Q: A lone tryptophan lies among phenylalanines and isoleucines at a site on our target, a DUF7222 domain-containing protein. The target sequence is MEITITKKLEAIKSQSDNRLINRVIDDALNEGEDAQTWLEDVHTYGCVSGAVSGLVYYHDTHAFFLEYIEEIEKAFFEYIEQTSIQPKIPEGDIRNWFAWFGYECAVDQLLTKLENDDFIIEE

The starting minibinder, 64 residues long, is NRELMKFLRELLKSVEEMDEPSEERDRLFRFFLKIVELVIENTEDPEIRELAIEIRDAIREKLQ

Structure prediction before any mutation:
């Protein structure tokens, strides 16, 4: 029996306490069968692709940043531990940068879970 | 280093623009404070350290 991308995403969401990853999952589920490709495009192209328009369509990246600030903080300090303290140049207001940074981190983590089958499918 | 200076200048701008005390502002400021304290501890560039200290002091003043 094949495992669809939708079933994988639903399994990850049910097994995750990370509200930001779960928000990315909800966005990917809106893409239906294209969810895998959509996630890979966000990962590859970031702010210059349709994934940028997805976050921008929320119309209030400051509200997004404040809603997920704890998850963004965790992602940021994990990033700093793994790399140097040289974050990418902000494109204007730094709150927008952190919103995008957090979203892209969650996409990367989700793609890693999908690649590694890091979820349990139960019926 | 130029990218980190640019990042810190935007951080300072955000701190300076937010005069209204609120629970939301203070959470953001505490997050910013962690960032600048890490920069102060780890940078070898005196210009970066001076700017990070300026941001730290601005945050501390507004959190009082």
């Amino acid at each position: 029996m094949e495992i669809t991308i939708t079933k994988k995403l639903e399994a990850i969401k049910s097994q995750s306490d990370n509200r930001l990853i779960n928000r990315v999952i909800d966005d990917a589920l809106n893409e239906g069968e294209d969810a895998q490709t959509w996630l890979e495009d966000v990962h590859t192209y970031g702010c210059v692709s349709g994934a940028v328009s997805g976050l921008v369509y929320y119309h209030d990246t400051h509200a997004f940043f404040l809603e997920y600030i704890e998850e963004i903080e965790k992602a940021f300090f994990e990033y700093i531990e793994q790399t140097s303290i040289q974050p990418k140049i902000p494109e204007g207001d730094i709150r927008n940068w952190f919103a995008w940074f957090g979203y892209e981190c969650a996409v990367d983590q989700l793609l890693t879970k999908l690649e590694n089958d890091d979820f349990i499918i139960e019926e | 280093n130029r990218e980190l200076m640019k990042f810190l200048r935007e951080l300072l701008k955000s701190v300076e623009e937010m005069d209204e005390p609120s629970e939301e502002r203070d959470r953001l400021f505490r997050f910013f404070l962690k960032i600048v304290e890490l920069v102060i501890e780890n940078t070898e560039d005196p210009e970066i350290r001076e700017l990070a200290i300026e941001i730290r002091d601005a945050i501390r003043e507004k959190l009082q």

How do they meet?

A: The binder's first helix lies along a target loop and reaches W97, while its second crosses a helical surface including F65, F76, F77 and F98. All structures and outcomes here are model predictions, untested by experiment.

Q: Binder L4 grazes target I85, E24 rests on target L66, and I35 sits against target F76 and F98. Does L4P+E24R+I35H sacrifice binding strength?

A: Yes, predicted strength falls, and no reliable pose emerges. Proline may disrupt the first helix, and histidine may be too polar for those rings. The starting design stays.

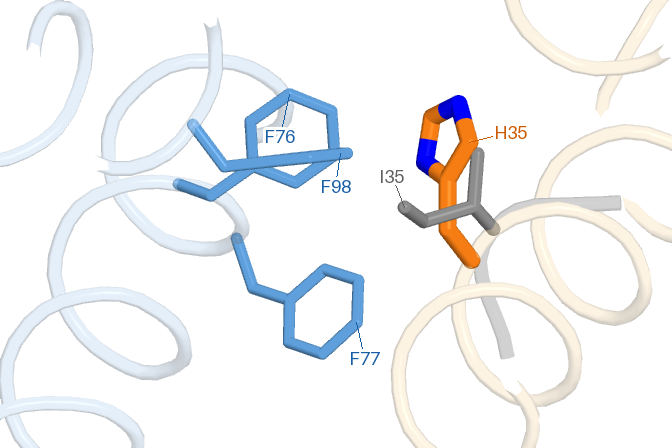
I35H near target F76, F77 and F98, with the old side chain gray, the new one orange and target residues blue. In every panel, a dashed line is a polar contact in that particular model; the description keeps to bonds found in a majority of the models.

Q: Binder N1 brushes target Q86, and E3 lies against target I89. Would N1F+E3W be preferred over the starting design?

A: No, the start is predicted to bind better. The variant's placement is uncertain, so contacts cannot explain why.

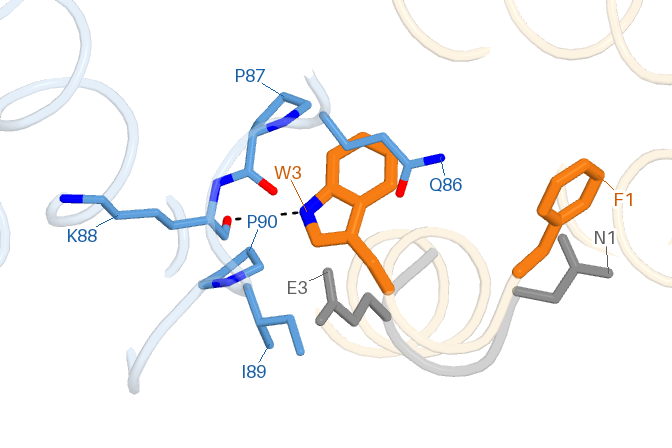
N1F+E3W beside target Q86 through P90.

Q: Binder E3 meets target I89, R27 skims target I69, and F32 presses on target I94 and F98. Does E3R+R27Q+F32W hold the target more firmly?

A: No, less firmly in the model, with no dependable pose. Tryptophan might crowd position 32, though either change of charge could also matter.

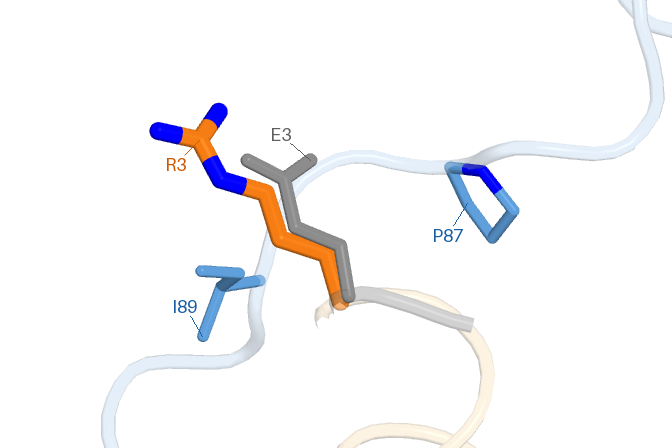
E3R near target P87 and I89, overlaid on the earlier pose.

Q: Binder K6 touches target I89. F31 nestles among target F65, I69, E73, F76, F77 and F98, while K34 pairs with E73 and leans on F77. Does K6L+F31A+K34E improve recognition?

A: No, predicted recognition worsens and the pose is unresolved. Alanine probably leaves a cavity, and glutamate could repel target E73.

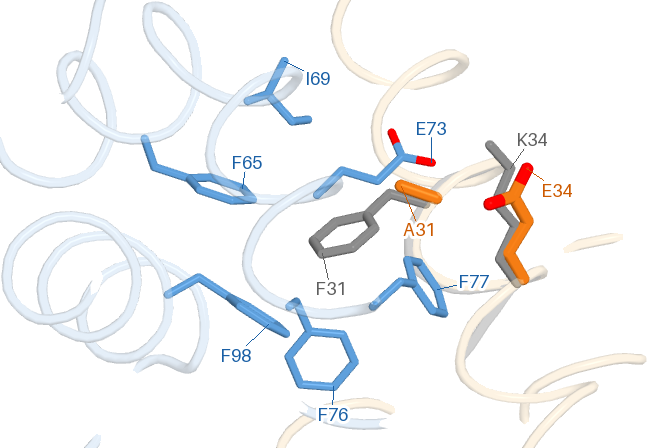
F31A+K34E near target E73, F77 and F98, overlaid on the earlier pose.

Q: Binder F31 and F32 share target F98, and K34 forms a salt bridge with target E73. How does F31L+F32Y+K34F alter the interaction?

A: The predicted interaction is diminished, without a trustworthy pose. Shrinking residue 31, adding a hydroxyl at 32 and removing the positive charge are all plausible causes.

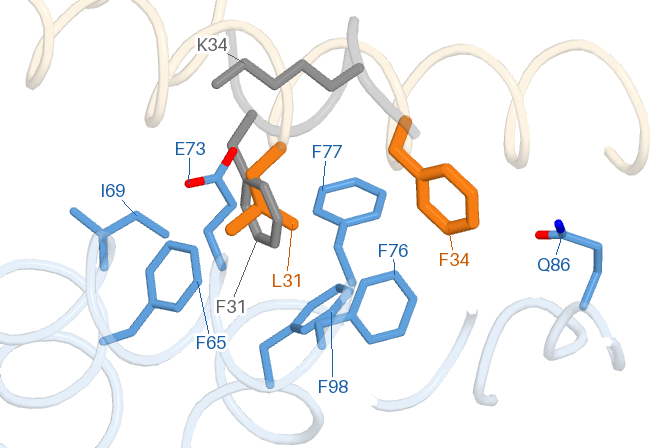
F31L+K34F with target F65, E73, F77 and F98.

Q: Binder L4 grazes target I85, F7 contacts target P87, I94, W97 and F98, and L38 meets target F77 and I80. Does L4I+F7I+L38F cost binding strength?

A: No, predicted strength is about the same. Every position remains hydrophobic, which may help, but the pose is uncertain, making this weak evidence of tolerance. The start is retained.

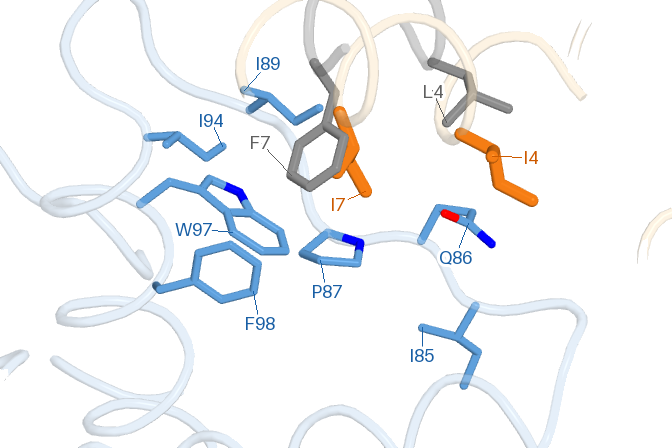
L4I+F7I near target I85, I94, W97 and F98.

Q: Binder F31 sits in the aromatic cluster, with F32 against target I94 and F98. Would F31Y+F32L be preferred?

A: No, the start is expected to bind better, and the variant has no convincing placement. The added hydroxyl or the lost ring could be responsible.

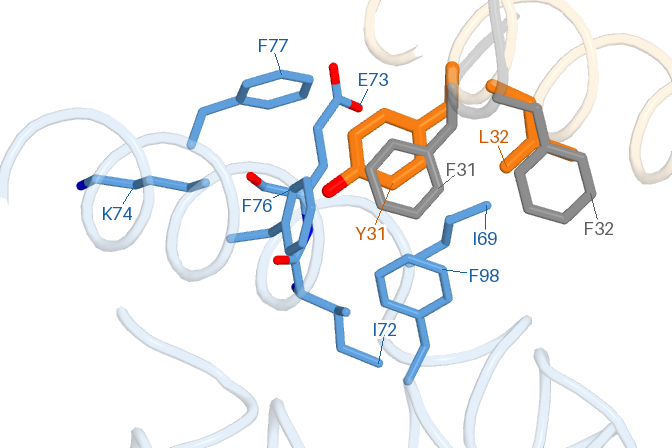
F31Y+F32L near target E73, F76, F77 and F98, overlaid on the earlier pose.

Q: Binder L38 rests on target F77 and I80. Does L38Y alone leave the target more firmly bound?

A: No, about as firmly in the prediction, so it is not kept. Tyrosine meets the same partners, suggesting room for a ring. Binder L4 gains target Q86 and I35 gains F77, while K6 loses target I89 and F7 loses W97, perhaps balancing out.

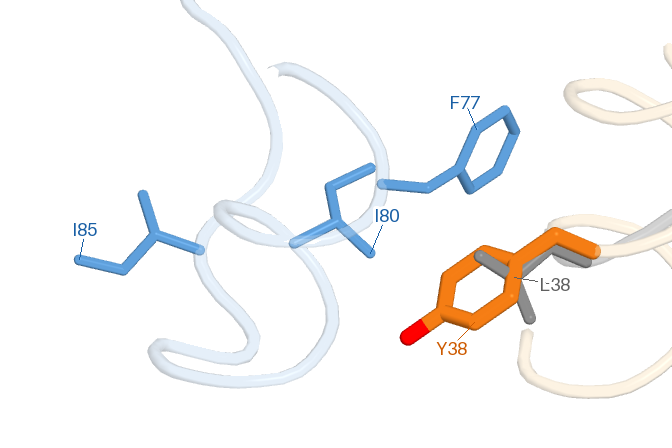
L38Y beside target F77, I80 and I85.

Q: Binder F32 lies against target I94 and F98, while N42 has no stable partner. Does F32K+N42W improve recognition?

A: No, computed recognition worsens, and no clear pose forms. Burying lysine against hydrophobic residues is probably costly, though tryptophan's share is unknown.

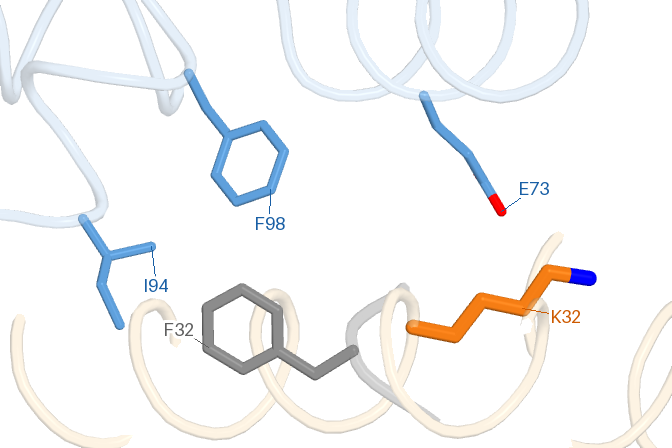
F32K near target E73, I94 and F98.

Q: Binder E10 touches target P90, and L28 lies against target F65 and R95. What does E10Q+L28E do to the interaction?

A: The predicted interaction is enhanced, making this the best design so far. Binder E28 hydrogen-bonds to target H62, forms a salt bridge with R95 and contacts F65, L66 and I69. Q10 lightly touches target I89 through G92 and I94, while K6 loses target I89 and F7 loses W97. Glutamate seems to satisfy polar groups that leucine cannot, but removing the charge at 10 may contribute too.

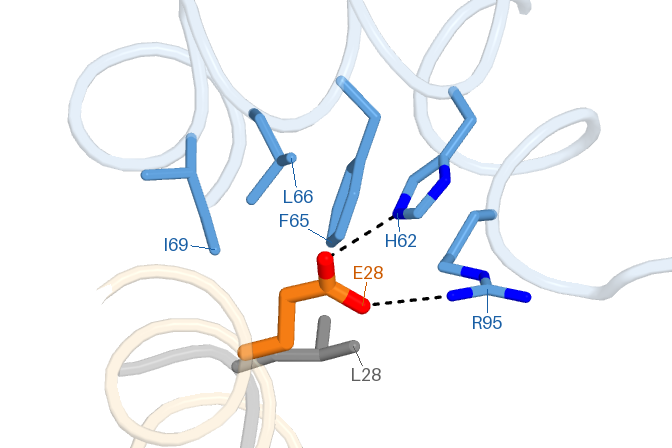
L28E among target H62, F65, L66, I69 and R95.

Q: Binder Q10 now skims that target loop, and R27 brushes target L66 and I69. Does Q10D+R27E sacrifice strength?

A: Yes, predicted strength drops. Binder D10 only grazes target I94, and E27 settles on I69. Binder F7, E28 and F32 gain packing, but F31 loses target F77. Added negative charge probably suits this acidic target poorly. Neither change is kept.

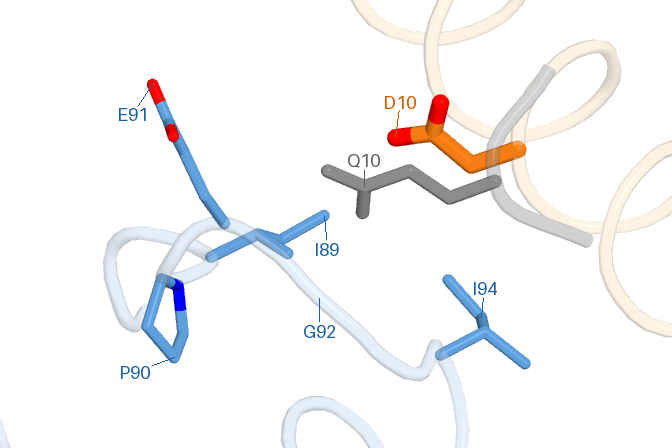
Q10D beside target I89 through G92 and I94.

Q: Binder F7 now meets target I89, I94 and F98, Q10 skims the loop, and F32 touches target F65. Would F7W+Q10N+F32D be preferred?

A: No, the best design so far is predicted to bind better. The variant lacks a reliable pose. Aspartate on a hydrophobic surface is one suspect, and tryptophan's bulk another.

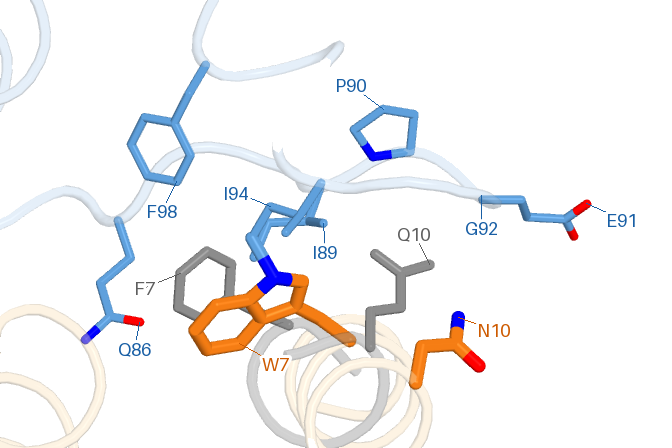
F7W+Q10N near target I89, P90, I94 and F98.

Q: Binder F31 contacts target F65, I69, E73, F77 and F98. Does F31Y by itself hold the target more firmly?

A: No, far less firmly in the model, and the pose becomes uncertain, so phenylalanine stays. Only a hydroxyl is added, suggesting a snug pocket with no room or suitable partner for it. That fits the earlier design containing F31Y.

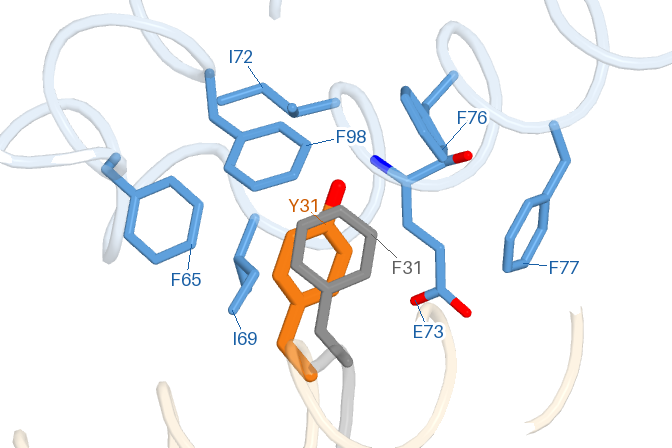
F31Y among target F65, I69, I72, E73, F76, F77 and F98.

Q: Binder S14 grazes target D93 and I94, E24 rests on target L66, and E28 links target H62 and R95. Does S14Q+E24D+E28D improve recognition?

A: No, predicted recognition worsens greatly, with no dependable pose. Aspartate keeps the charge but may fall short of its partners, and it favors helices less. Glutamine could also crowd position 14.

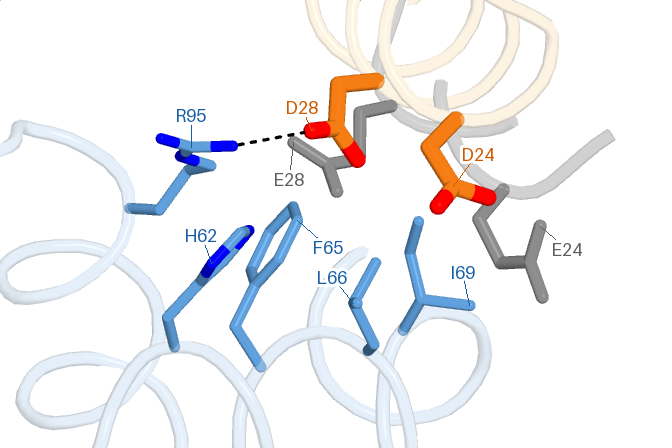
E24D+E28D near target H62, F65, L66, I69 and R95.

Q: Binder K34 pairs with target E73 and lies against F77. How does K34R alter the interaction?

A: It enhances the predicted interaction and is carried forward. Arginine keeps both partners, and its broad, flat charged group may suit a carboxylate beside a ring. Binder R27 also gains salt bridges to target E70 and E73 and packing against I69, so some benefit may be indirect.

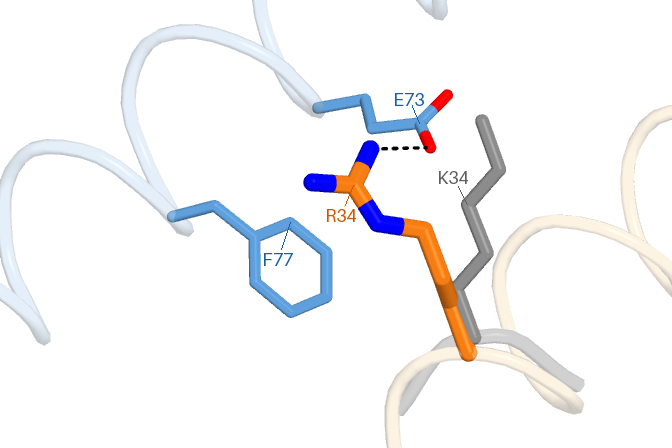
K34R beside target E73 and F77.

Q: Binder S14 brushes target D93, I94 and R95, M18 grazes R95, and L38 meets target F77 and I80. Does S14A+M18W+L38Y sacrifice strength?

A: No, predicted strength improves, and all three are kept. Binder W18 rests on target H62, A14 stays close to R95, and Y38 retains F77 and I80. Binder Q10 gains packing on target I94 and F32 on F98, while R27 loses target I69 and E73, and E28 loses L66. Since L38Y was neutral earlier, the new ring at 18 or helix-friendly alanine may matter more, but neither is isolated.

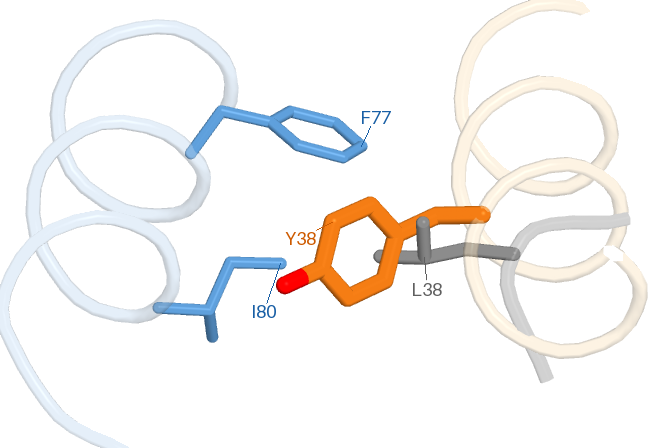
L38Y against target F77 and I80.

Q: Binder L4, V39 and A58 currently make no lasting target contact. Would L4E+V39T+A58L be preferred?

A: Yes, it is predicted to bind better and becomes the best design so far. Binder E4 just reaches target Q86, T39 and L58 still lack steady contacts, and K6 gains a hydrogen bond to the backbone of target I89. These contacts explain little; the binder's own packing may have shifted.

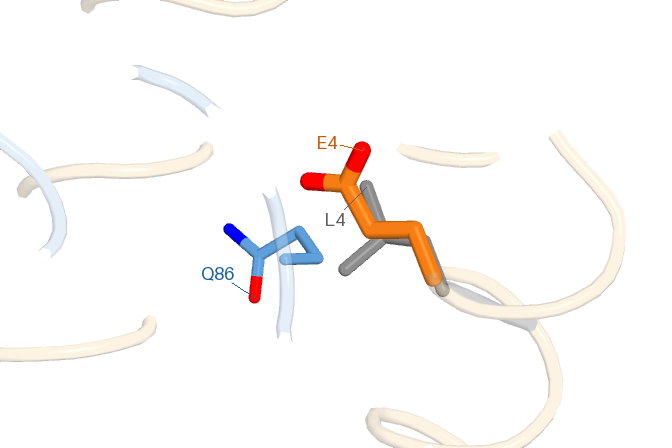
L4E beside target Q86.

Q: Binder E3 skims target K88 and I89, F7 contacts target I89, I94, W97 and F98, and R34 engages target E73 and F77. Does E3R+F7L+R34Q hold the target more firmly?

A: No, far less firmly by prediction. Binder L7 keeps only target I94, R3 brushes P87 and I89, and Q34 retains F77 but trades the E73 salt bridge for a hydrogen bond. Binder E28 regains target L66. Lost packing and lost charge pairing probably both matter, although the earlier design containing F7I cautions against blaming the missing ring alone.

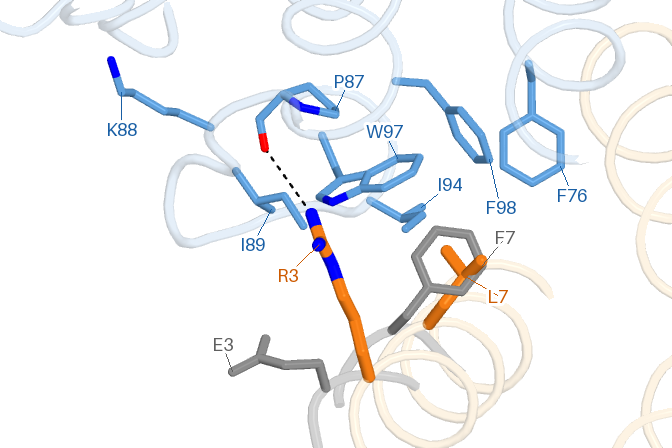
E3R+F7L near target I89, I94, W97 and F98.

Q: Which design is best overall?

A: The one carrying L4E+E10Q+S14A+M18W+L28E+K34R+L38Y+V39T+A58L. It is predicted to bind far better than the start, with a confidently modelled interface. Its sequence is NREEMKFLRQLLKAVEEWDEPSEERDREFRFFLRIVEYTIENTEDPEIRELAIEIRDLIREKLQ

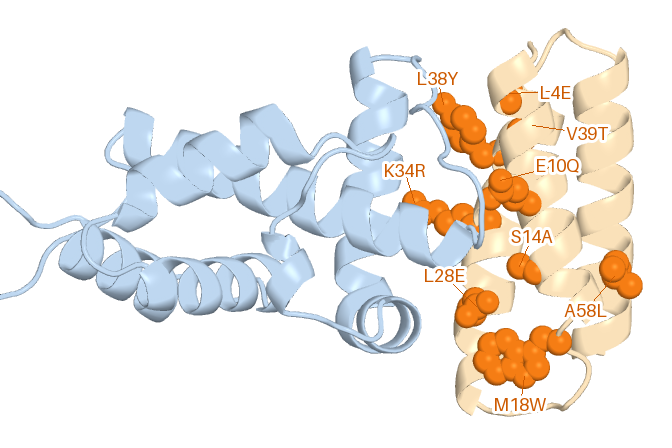
The final complex, with the target pale blue, the binder pale orange and side chains that differ from the start as orange spheres.

Q: What does this target want from a binder?

A: The predictions favor a hydrophobic center with well-matched polar edges. Binder F31 has the clearest requirement, a plain phenylalanine in the target's aromatic cluster. Binder F7, L11, F32 and I35 surround it, covering target I94, W97, F98 and F76. Position 38 accepts leucine or tyrosine against target F77 and I80.

At the edges, the model favors arginine at binder 34 for target E73, and R27 pairs with target E70. Glutamate at binder 28 reaches target H62 and R95. Neutral Q10, small A14 and aromatic W18 also appear in improved designs, though always with other changes.

The predictions argue most directly against a hydroxyl at binder 31. Combined changes also discourage smaller side chains at 31, charges at 32, aspartate at 28, acids at 10 and 27, and losing the positive charge at 34.